User: The target is AGAP005697-PA from Anopheles, possibly just one domain of it. Where does my 63-residue minibinder sit on it?

Target: MHPTYRLSAFCLTVILCSLAARGTVGSLQTNTNPAVKEFGVADAKLVLCFDKTVYALSRSPTSLAHITDKNINYVKVETLKPGYYGGVNAEITGGAIKKPNIVITLTEGGRRNIFKSNVRVQMYCEA

Starting binder: MEIVPVTIIATDEKGNEITSPVYAERDGPGTYDVIFDTKIAQLPGLRFSMRDEKDNKIFDLDQ

The two are predicted to dock like this:
């Protein structure tokens, strides 16, 4: 009995266990969008410069624009109480992070044109 | 805080423009905040710009 075959069988067993663990975890992932979407990098030195909520039952899509004279370095989009339907889709559709202007467009993740939850958008600017 | 009329201009990938008059919150010089429902089709590639009531640029498409 050759040690080479035993080592080969052991290596295959370890690989299969790793693949099975990853596959099982991947198969159990939820279909819902995350409740929080972030753009840029949070930093304690930043100052809150925009804080508005798109209310449930508002028409999807909805856009939010912040146009100012300070760079916008961090944006947090939070679906409040997302429950069964998960978070909304959020996309930068104007300006950019580290620019003094940005447009964020929110889209309901479901098949309807109405937001199912309140969505809070906070933006943080340079001091 | 001041509420002022502005014009949102949405431009698609083909260069077609759709305009929408809305109201913005103005907070100090040069700061505008607006929430608007997108009456325009929600497609990737839509870009937004904004003009004041005198057609001056508030925000332009340069991304």
């Amino acid at each position: 009995m050759h040690p080479t075959y035993r080592l080969s069988a052991f290596c295959l067993t370890v690989i299969l266990c790793s693949l099975a663990a990853r596959g099982t975890v991947g198969s159990l992932q939820t279909n819902t969008n995350p409740a929080v979407k972030e753009f840029g990098v949070a930093d304690a030195k930043l100052v809150l410069c925009f804080d508005k909520t798109v209310y449930a039952l508002s028409r999807s899509p909805t856009s939010l624009a912040h146009i100012t004279d300070k760079n916008i370095n961090y944006v947090k989009v939070e679906t409040l109480k997302p429950g069964y339907y998960g978070g909304v889709n959020a996309e930068i559709t104007g300006g950019a992070i580290k620019k003094p202007n940005i447009v964020i467009t929110l889209t309901e993740g479901g098949r309807r044109n109405i937001f199912k939850s309140n969505v809070r958008v906070q933006m943080y600017c340079e001091a | 805080m001041e509420i002022v009329p502005v014009t949102i201009i949405a431009t698609d990938e083909k260069g077609n423009e759709i305009t929408s008059p809305v109201y913005a919150e103005r907070d100090g010089p040069g700061t505008y905040d607006v929430i608007f429902d997108t009456k325009i089709a929600q497609l990737p590639g839509l870009r937004f710009s904004m003009r004041d009531e005198k057609d001056n640029k508030i925000f332009d498409l340069d991304q």

Expert: The site is mostly beta strands. Binder residues 31 to 36 run along target residues 63 to 68, pairing through backbone hydrogen bonds, while other binder side chains reach target Lys52, Pro61 and Val103. The structures are models, so every effect on binding is a prediction rather than a measurement.

User: With the starting binder as the current lead, what does p.Tyr32Phe + p.Phe36Val do?

Expert: Binder Tyr32 and Phe36 pair with the backbone of target Ile67 and Ser63, respectively, and Phe36 also rests against Ser63. The variant is predicted to diminish binding sharply. No reliable bound arrangement emerges, so contacts cannot explain the loss, and neither substitution can be singled out.

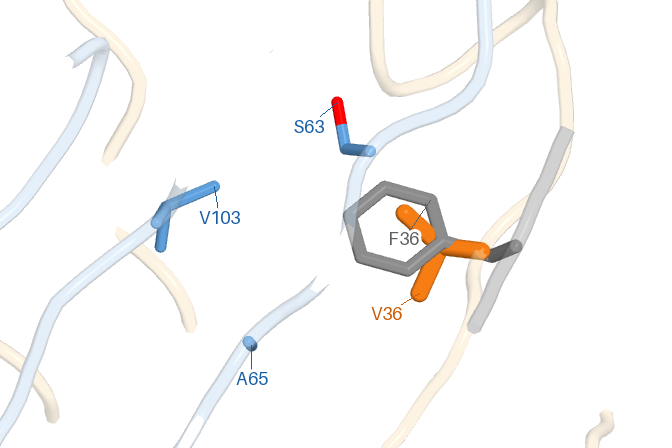
Close-up of p.Phe36Val, with the old side chain gray, the new one orange, and target Ser63, Ala65 and Val103 blue. Only one of the repeated predictions is pictured each time, with dashes for its possible hydrogen bonds; the text counts only contacts that most of the models share.

User: What about p.Leu46Lys + p.Asp62Ser?

Expert: Both sit in binder loops, where Leu46 grazes target Thr93 and Asp62 has no lasting contact. This pair is predicted to boost binding greatly and becomes the current lead. Lys46 finds no steady partner, but Ser62 forms a backbone hydrogen bond with target Gly95, and binder Tyr32 and Leu61 settle against target Ile67. Anchoring the binder's tail may help, though the substitutions are not separated.

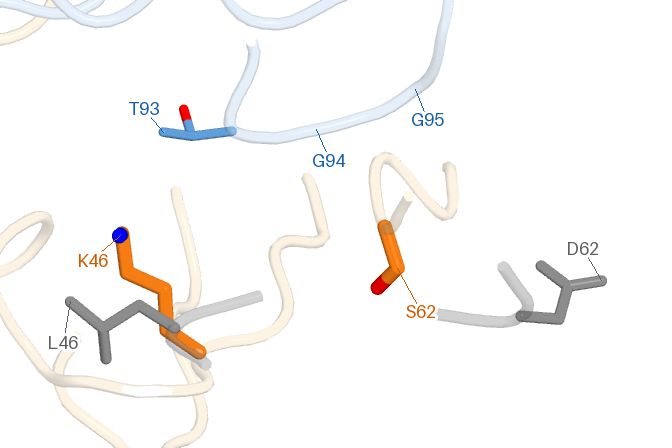
Close-up of p.Leu46Lys + p.Asp62Ser near target Thr93, Gly94 and Gly95, with the old binder overlaid on the new pose.

User: And p.Thr38Gly?

Expert: Thr38, in the binder's helix, hydrogen-bonds to target Pro61 and Ser63 and leans on Thr62 and Ser63. Glycine is predicted to stabilize the complex and is carried forward. The backbone bond to Pro61 survives, while binder Lys39, Gln42 and Lys46 gain contacts with target Pro61, Thr105 and Thr93, respectively. Removing the side chain probably lets its neighbors fit more closely.

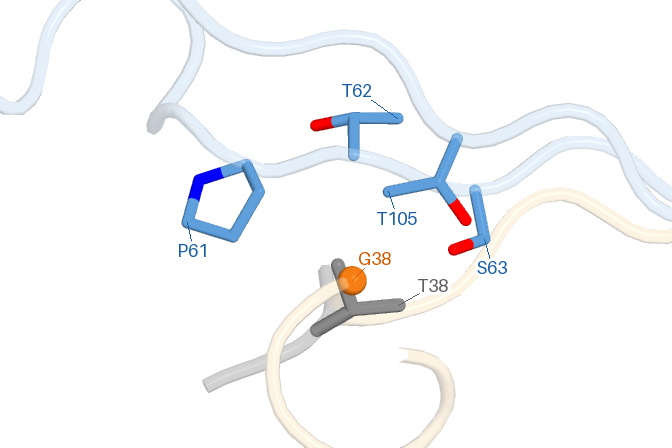
Close-up of p.Thr38Gly with target Pro61, Thr62, Ser63 and Thr105.

User: How does p.Gly38Ser + p.Phe59Tyr fare?

Expert: Binder Gly38 bonds to the backbone of target Pro61, and binder Phe59 lies against target Ile67. The variant is predicted to diminish binding. Tyr59 keeps that contact and Ser38 hydrogen-bonds to target Thr62 and Ser63, but the neighboring contacts gained with glycine disappear. Serine may crowd the helix, although tyrosine could contribute to the loss.

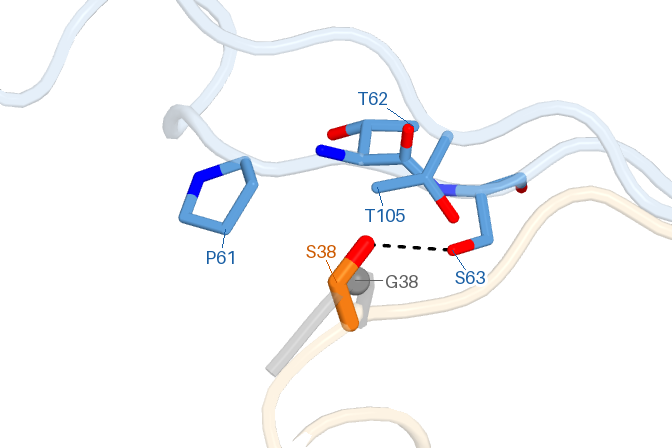
Close-up of p.Gly38Ser with target Pro61, Thr62, Ser63 and Thr105.

User: What happens with p.Gly30Asn?

Expert: Gly30, in a binder loop, only brushes target Ile67 and Thr68. Predicted binding is essentially unchanged, so the current lead stays. Asn30 touches and hydrogen-bonds to target Asp69, perhaps merely replacing bonds to water.

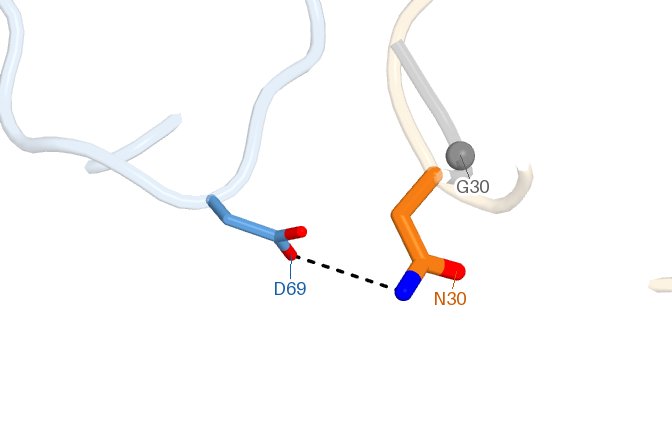
Close-up of p.Gly30Asn with target Asp69.

User: And p.Gly38Pro + p.Gln42Met?

Expert: Binder Gly38 bonds to target Pro61, while binder Gln42 touches target Pro61 and Thr105 and hydrogen-bonds to Thr107. Together, the substitutions are predicted to destabilize the complex severely. Pro38 lacks the amide hydrogen needed to donate a backbone bond, and Met42 retains only the Pro61 contact. Either loss could loosen the helix's hold.

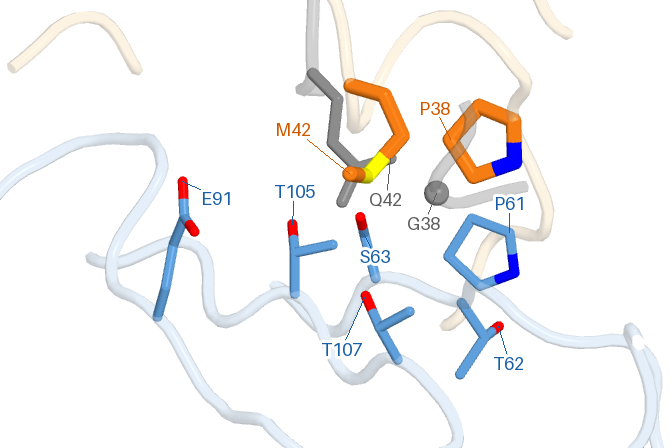
Close-up of p.Gly38Pro + p.Gln42Met with target Pro61, Ser63, Thr105 and Thr107.

User: What does p.Asp33Glu + p.Gly38Gln do?

Expert: Asp33, on the binder's pairing strand, lies against target Phe50 and Lys52 and hydrogen-bonds to His66; binder Gly38 holds target Pro61. This variant is predicted to diminish binding greatly. Glu33 trades the His66 bond for a salt bridge with Lys52. Gln38 keeps its backbone bond, but binder Lys39 leaves target Pro61 and binder Gln42 leaves target Thr105, suggesting a poorer helix fit.

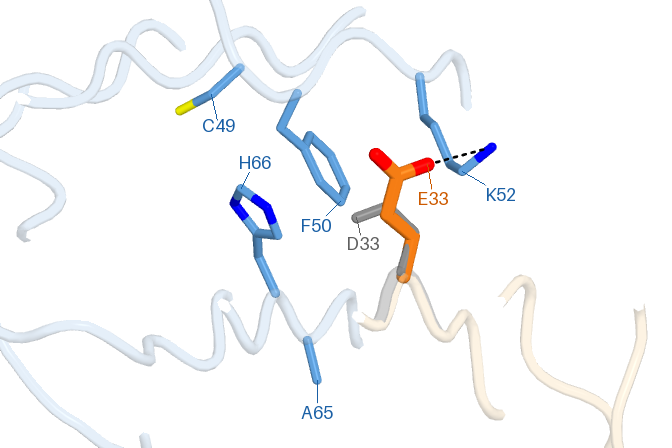
Close-up of p.Asp33Glu with target Phe50, Lys52 and His66.

User: And p.Asp33Glu alone?

Expert: Binder Asp33 again starts against target Phe50, Lys52 and His66. The complex is predicted to be about as stable as the current lead, which is retained. The Lys52 salt bridge again replaces the His66 bond. That points to glutamine at binder position 38, alone or in combination, as the likely cause of the previous loss.

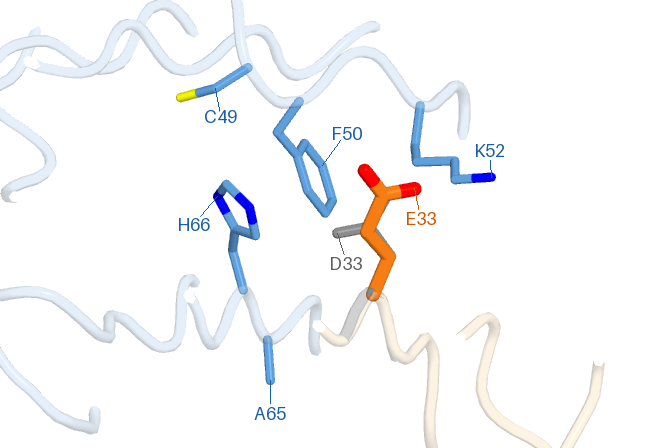
Close-up of p.Asp33Glu alone with target Phe50, Lys52 and His66.

User: What about p.Pro29Asn + p.Gln63Met?

Expert: Binder Pro29 sits in a loop without a steady target partner. The binder's terminal Gln63 hydrogen-bonds to the backbone of target Ile92 and rests on Thr93 and Gly94. The pair is predicted to destabilize the complex strongly. Neither new residue holds the target, and binder Gly38 loses its backbone bond. Releasing the tail is a plausible cause, though losing proline's rigidity could also matter.

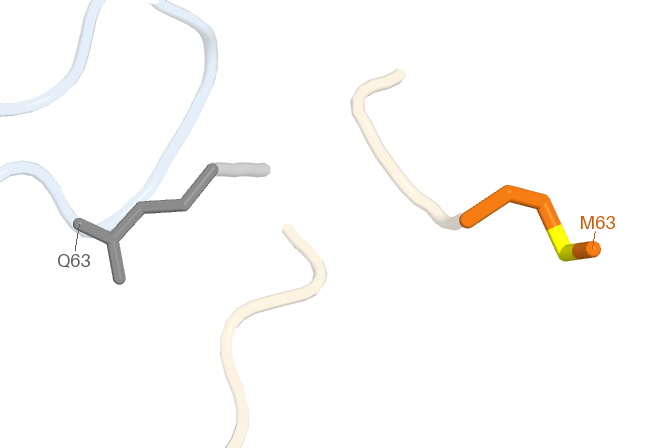
Close-up of p.Gln63Met, with the old binder overlaid on the new pose and no target residue near enough to draw.

User: How does p.Glu25Lys compare?

Expert: Glu25, on the binder's second strand, forms a salt bridge with target Lys52. Reversing its charge is predicted to leave binding about the same, and the current lead stands. Lys25 puts a positive charge beside Lys52, so the original bridge apparently contributes little.

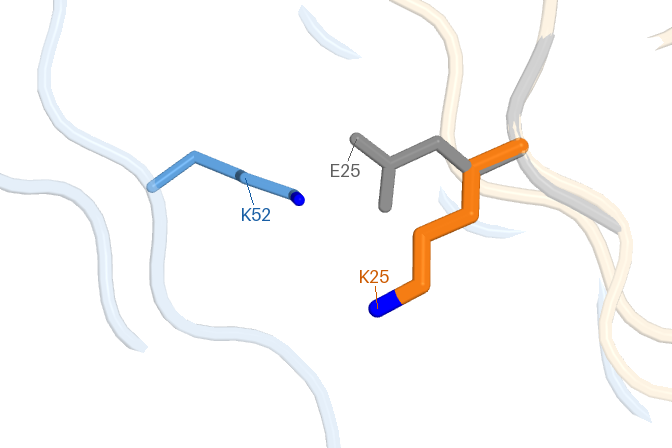
Close-up of p.Glu25Lys with target Lys52.

User: And p.Asp33Phe + p.Phe59Trp?

Expert: Binder Asp33 touches target Phe50 and Lys52 and bonds to His66, while binder Phe59 meets target Ile67. These substitutions are predicted to diminish binding. Phe33 keeps the same neighbors without the hydrogen bond, and Trp59 additionally reaches target Val103, but binder Asp60 and Leu61 lose target Asn101. The added bulk may disturb nearby contacts.

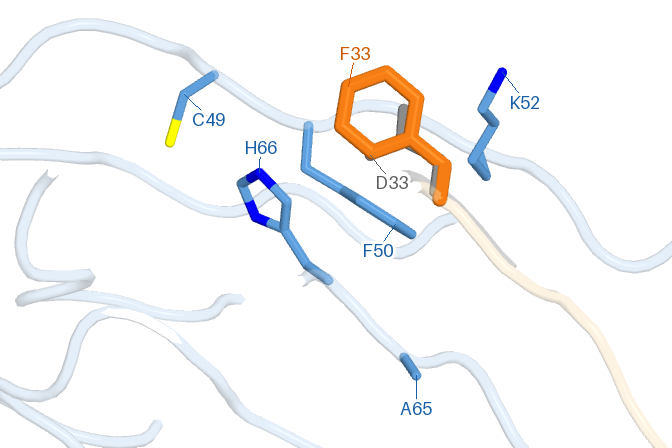
Close-up of p.Asp33Phe with target Phe50, Lys52 and His66.

User: What comes of p.Gly30Ser + p.Lys46Gln?

Expert: Binder Gly30 skims target Ile67 and Thr68, and binder Lys46 hydrogen-bonds to the backbone of target Thr93. Predicted binding holds level, and neither substitution is kept. Ser30 makes only glancing contact and Gln46 drops the Thr93 bond, which therefore seems dispensable.

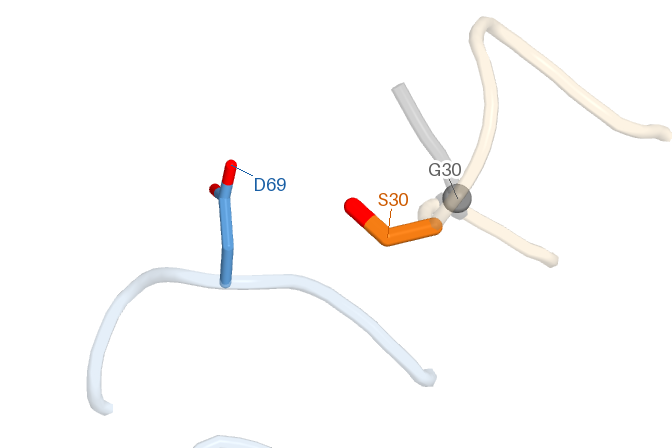
Close-up of p.Gly30Ser with target Asp69.

User: And p.Glu25Arg?

Expert: Binder Glu25 pairs with the charge on target Lys52. No appreciable change in stability is predicted, so glutamate stays. Arg25 brings like charges together, but binder Asp33 now forms a salt bridge with Lys52, possibly compensating.

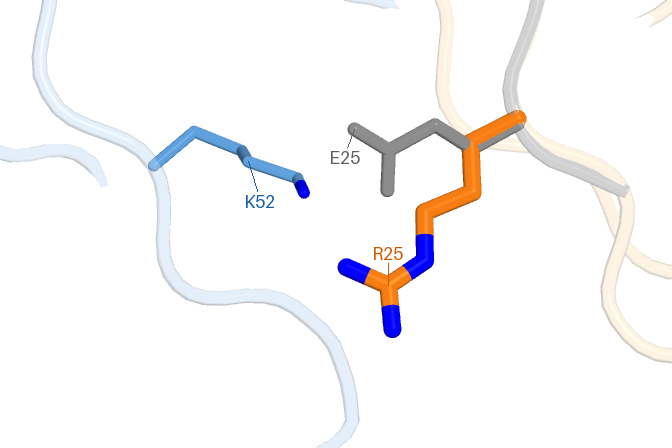
Close-up of p.Glu25Arg with target Lys52.

User: What does p.Gly38Met do?

Expert: Binder Gly38 makes the backbone bond to target Pro61. Methionine is predicted to destabilize the complex. It hardly reaches Pro61, and binder Lys39, Gln42 and Lys46 lose the contacts that came with glycine. As a lone substitution, it supports the inference that a side chain fits poorly here.

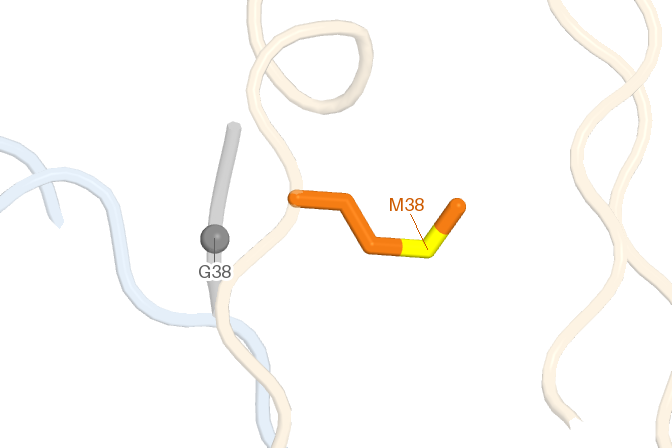
Close-up of p.Gly38Met, with the old binder overlaid on the new pose and no target residue near enough to draw.

User: How about p.Tyr32Gln + p.Gly38Leu?

Expert: Binder Tyr32 bonds through its backbone to target His66 and Ile67 and nestles against Ile67; binder Gly38 holds target Pro61. The variant is predicted to diminish binding steeply. Gln32 keeps only the Ile67 backbone bond, while Leu38 loses Pro61 and touches target Ser63. Binder Lys39 also ends up near the like-charged target Arg59. Both lost aromatic packing and a crowded helix may contribute.

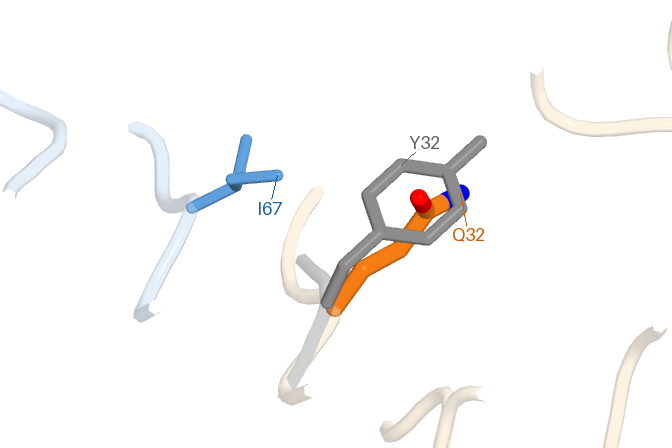
Close-up of p.Tyr32Gln with target Ile67.

User: And p.Val34Met + p.Ala41Thr?

Expert: Binder Val34 pairs with and touches target Ala65, while Ala41 in the binder's helix grazes target Ser63, Thr93 and Thr105. Binding is predicted to stay much the same, leaving the current lead in place. Met34 preserves the Ala65 contacts and Thr41 hydrogen-bonds to Thr105. Losses elsewhere, including binder Phe36 against target Val103, may offset that gain.

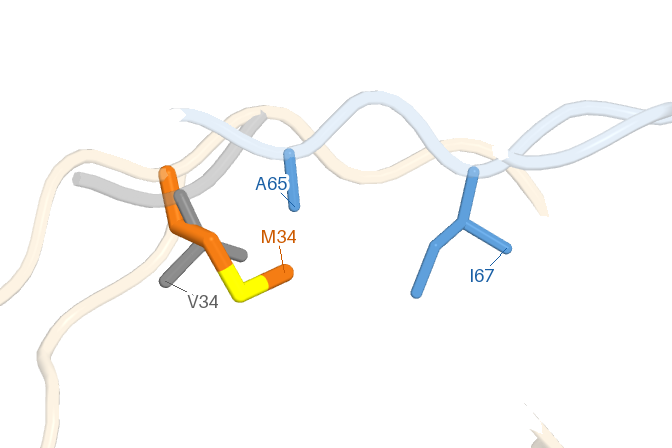
Close-up of p.Val34Met with target Ala65 and Ile67.

User: What happens with p.Gln42Arg + p.Gln63Thr?

Expert: Binder Gln42 contacts target Pro61, Thr105 and Thr107, and binder Gln63 holds target Ile92 through Gly94. This combination is predicted to destabilize the complex greatly. Arg42 keeps Pro61 and Thr107, but Thr63 has no lasting contact. That echoes the methionine variant at position 63, although neither isolates the loss of Gln63.

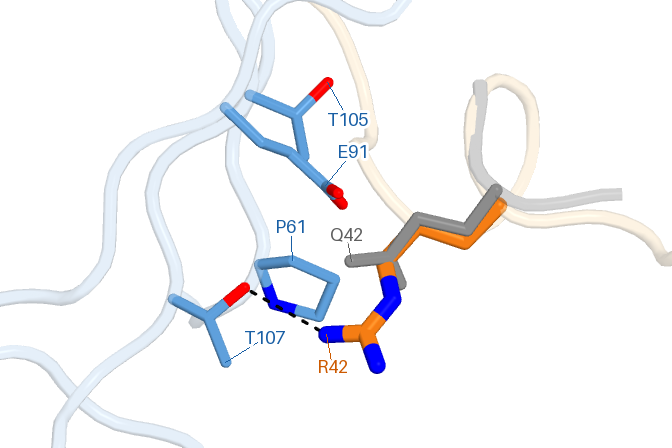
Close-up of p.Gln42Arg with target Pro61, Glu91, Thr105 and Thr107.

User: And p.Tyr32Lys + p.Asp33Tyr?

Expert: Binder Tyr32 engages target His66 and Ile67, and binder Asp33 meets target Phe50, Lys52 and His66. Replacing both is predicted to diminish binding drastically. The binder shifts: its Tyr33 now pairs with target Ile67 and its Ile35 with target Ala65, while Lys32 makes little contact. The strand appears to slip by one residue, costing binder Phe36 its bond to target Ser63.

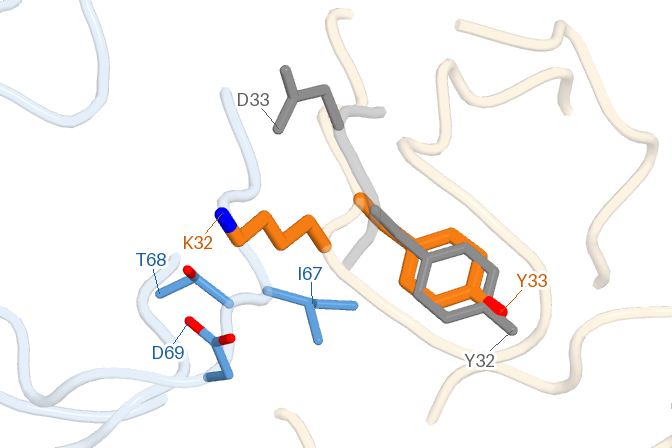
Close-up of p.Tyr32Lys + p.Asp33Tyr near target Ile67, Thr68 and Asp69, with the old binder overlaid on the new pose.

User: What about p.Asp27Tyr + p.Lys46Tyr?

Expert: Asp27, on the binder's second strand, has no steady target contact, and binder Lys46 bonds to the backbone of target Thr93. The variant is predicted to boost binding and becomes the current lead. Tyr27 only brushes target Lys52 and Tyr46 has no lasting partner, so their own contacts do not explain the gain. The effect may be indirect, since binder Thr31, Gln42 and Phe48 pick up target Thr68, Glu91 and Thr93, respectively.

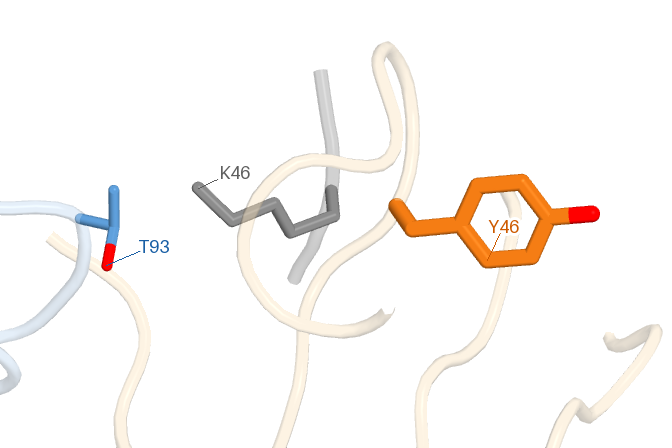
Close-up of p.Lys46Tyr with target Thr93.

User: Which design ranks highest overall?

Expert: That variant does. Relative to the start it carries p.Asp27Tyr + p.Thr38Gly + p.Leu46Tyr + p.Asp62Ser, a combination predicted to boost binding greatly, with a confidently modeled interface.

Final binder: MEIVPVTIIATDEKGNEITSPVYAERYGPGTYDVIFDGKIAQLPGYRFSMRDEKDNKIFDLSQ

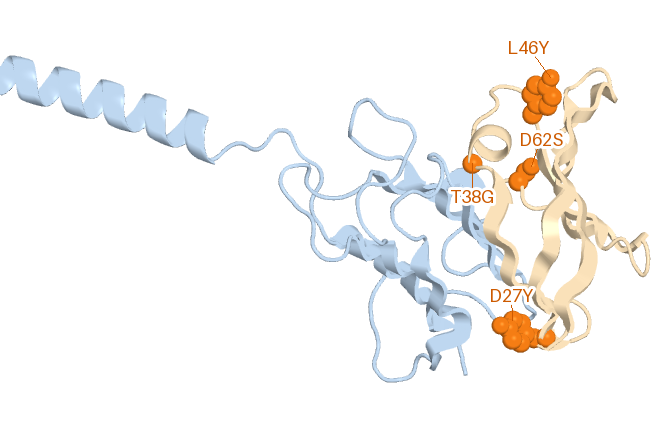
The whole final complex, with the target pale blue, the binder pale orange, and side chains that differ from the start as orange spheres.

User: So what does this target want from a binder?

Expert: The predictions favor a strand held in register, with binder positions 32, 34 and 36 pairing through their backbones with target Ile67, Ala65 and Ser63. They favor keeping aromatic Tyr32 and Phe36, although these only change alongside other residues. Hydrophobic binder Met50, Phe59 and Leu61 also cover target Ile67. Binder position 33 accepts either acidic residue beside target Lys52, whereas variants with aromatics there fare worse.

In the binder's helix, the models favor glycine at 38, next to target Pro61, and polar Gln42 reaching target Glu91 and Thr107. In its tail, they favor Ser62 and Gln63 bonding to the backbone of target Gly95 and Ile92. Tyrosines at binder positions 27 and 46 are favored together, for unclear reasons.

Binder positions 25, 30, 34 and 41 tolerate the substitutions tried, and an extra hydrogen bond does not by itself ensure better predicted binding. The predictions argue against adding a side chain at 38, releasing the tail, or shifting the strand's register.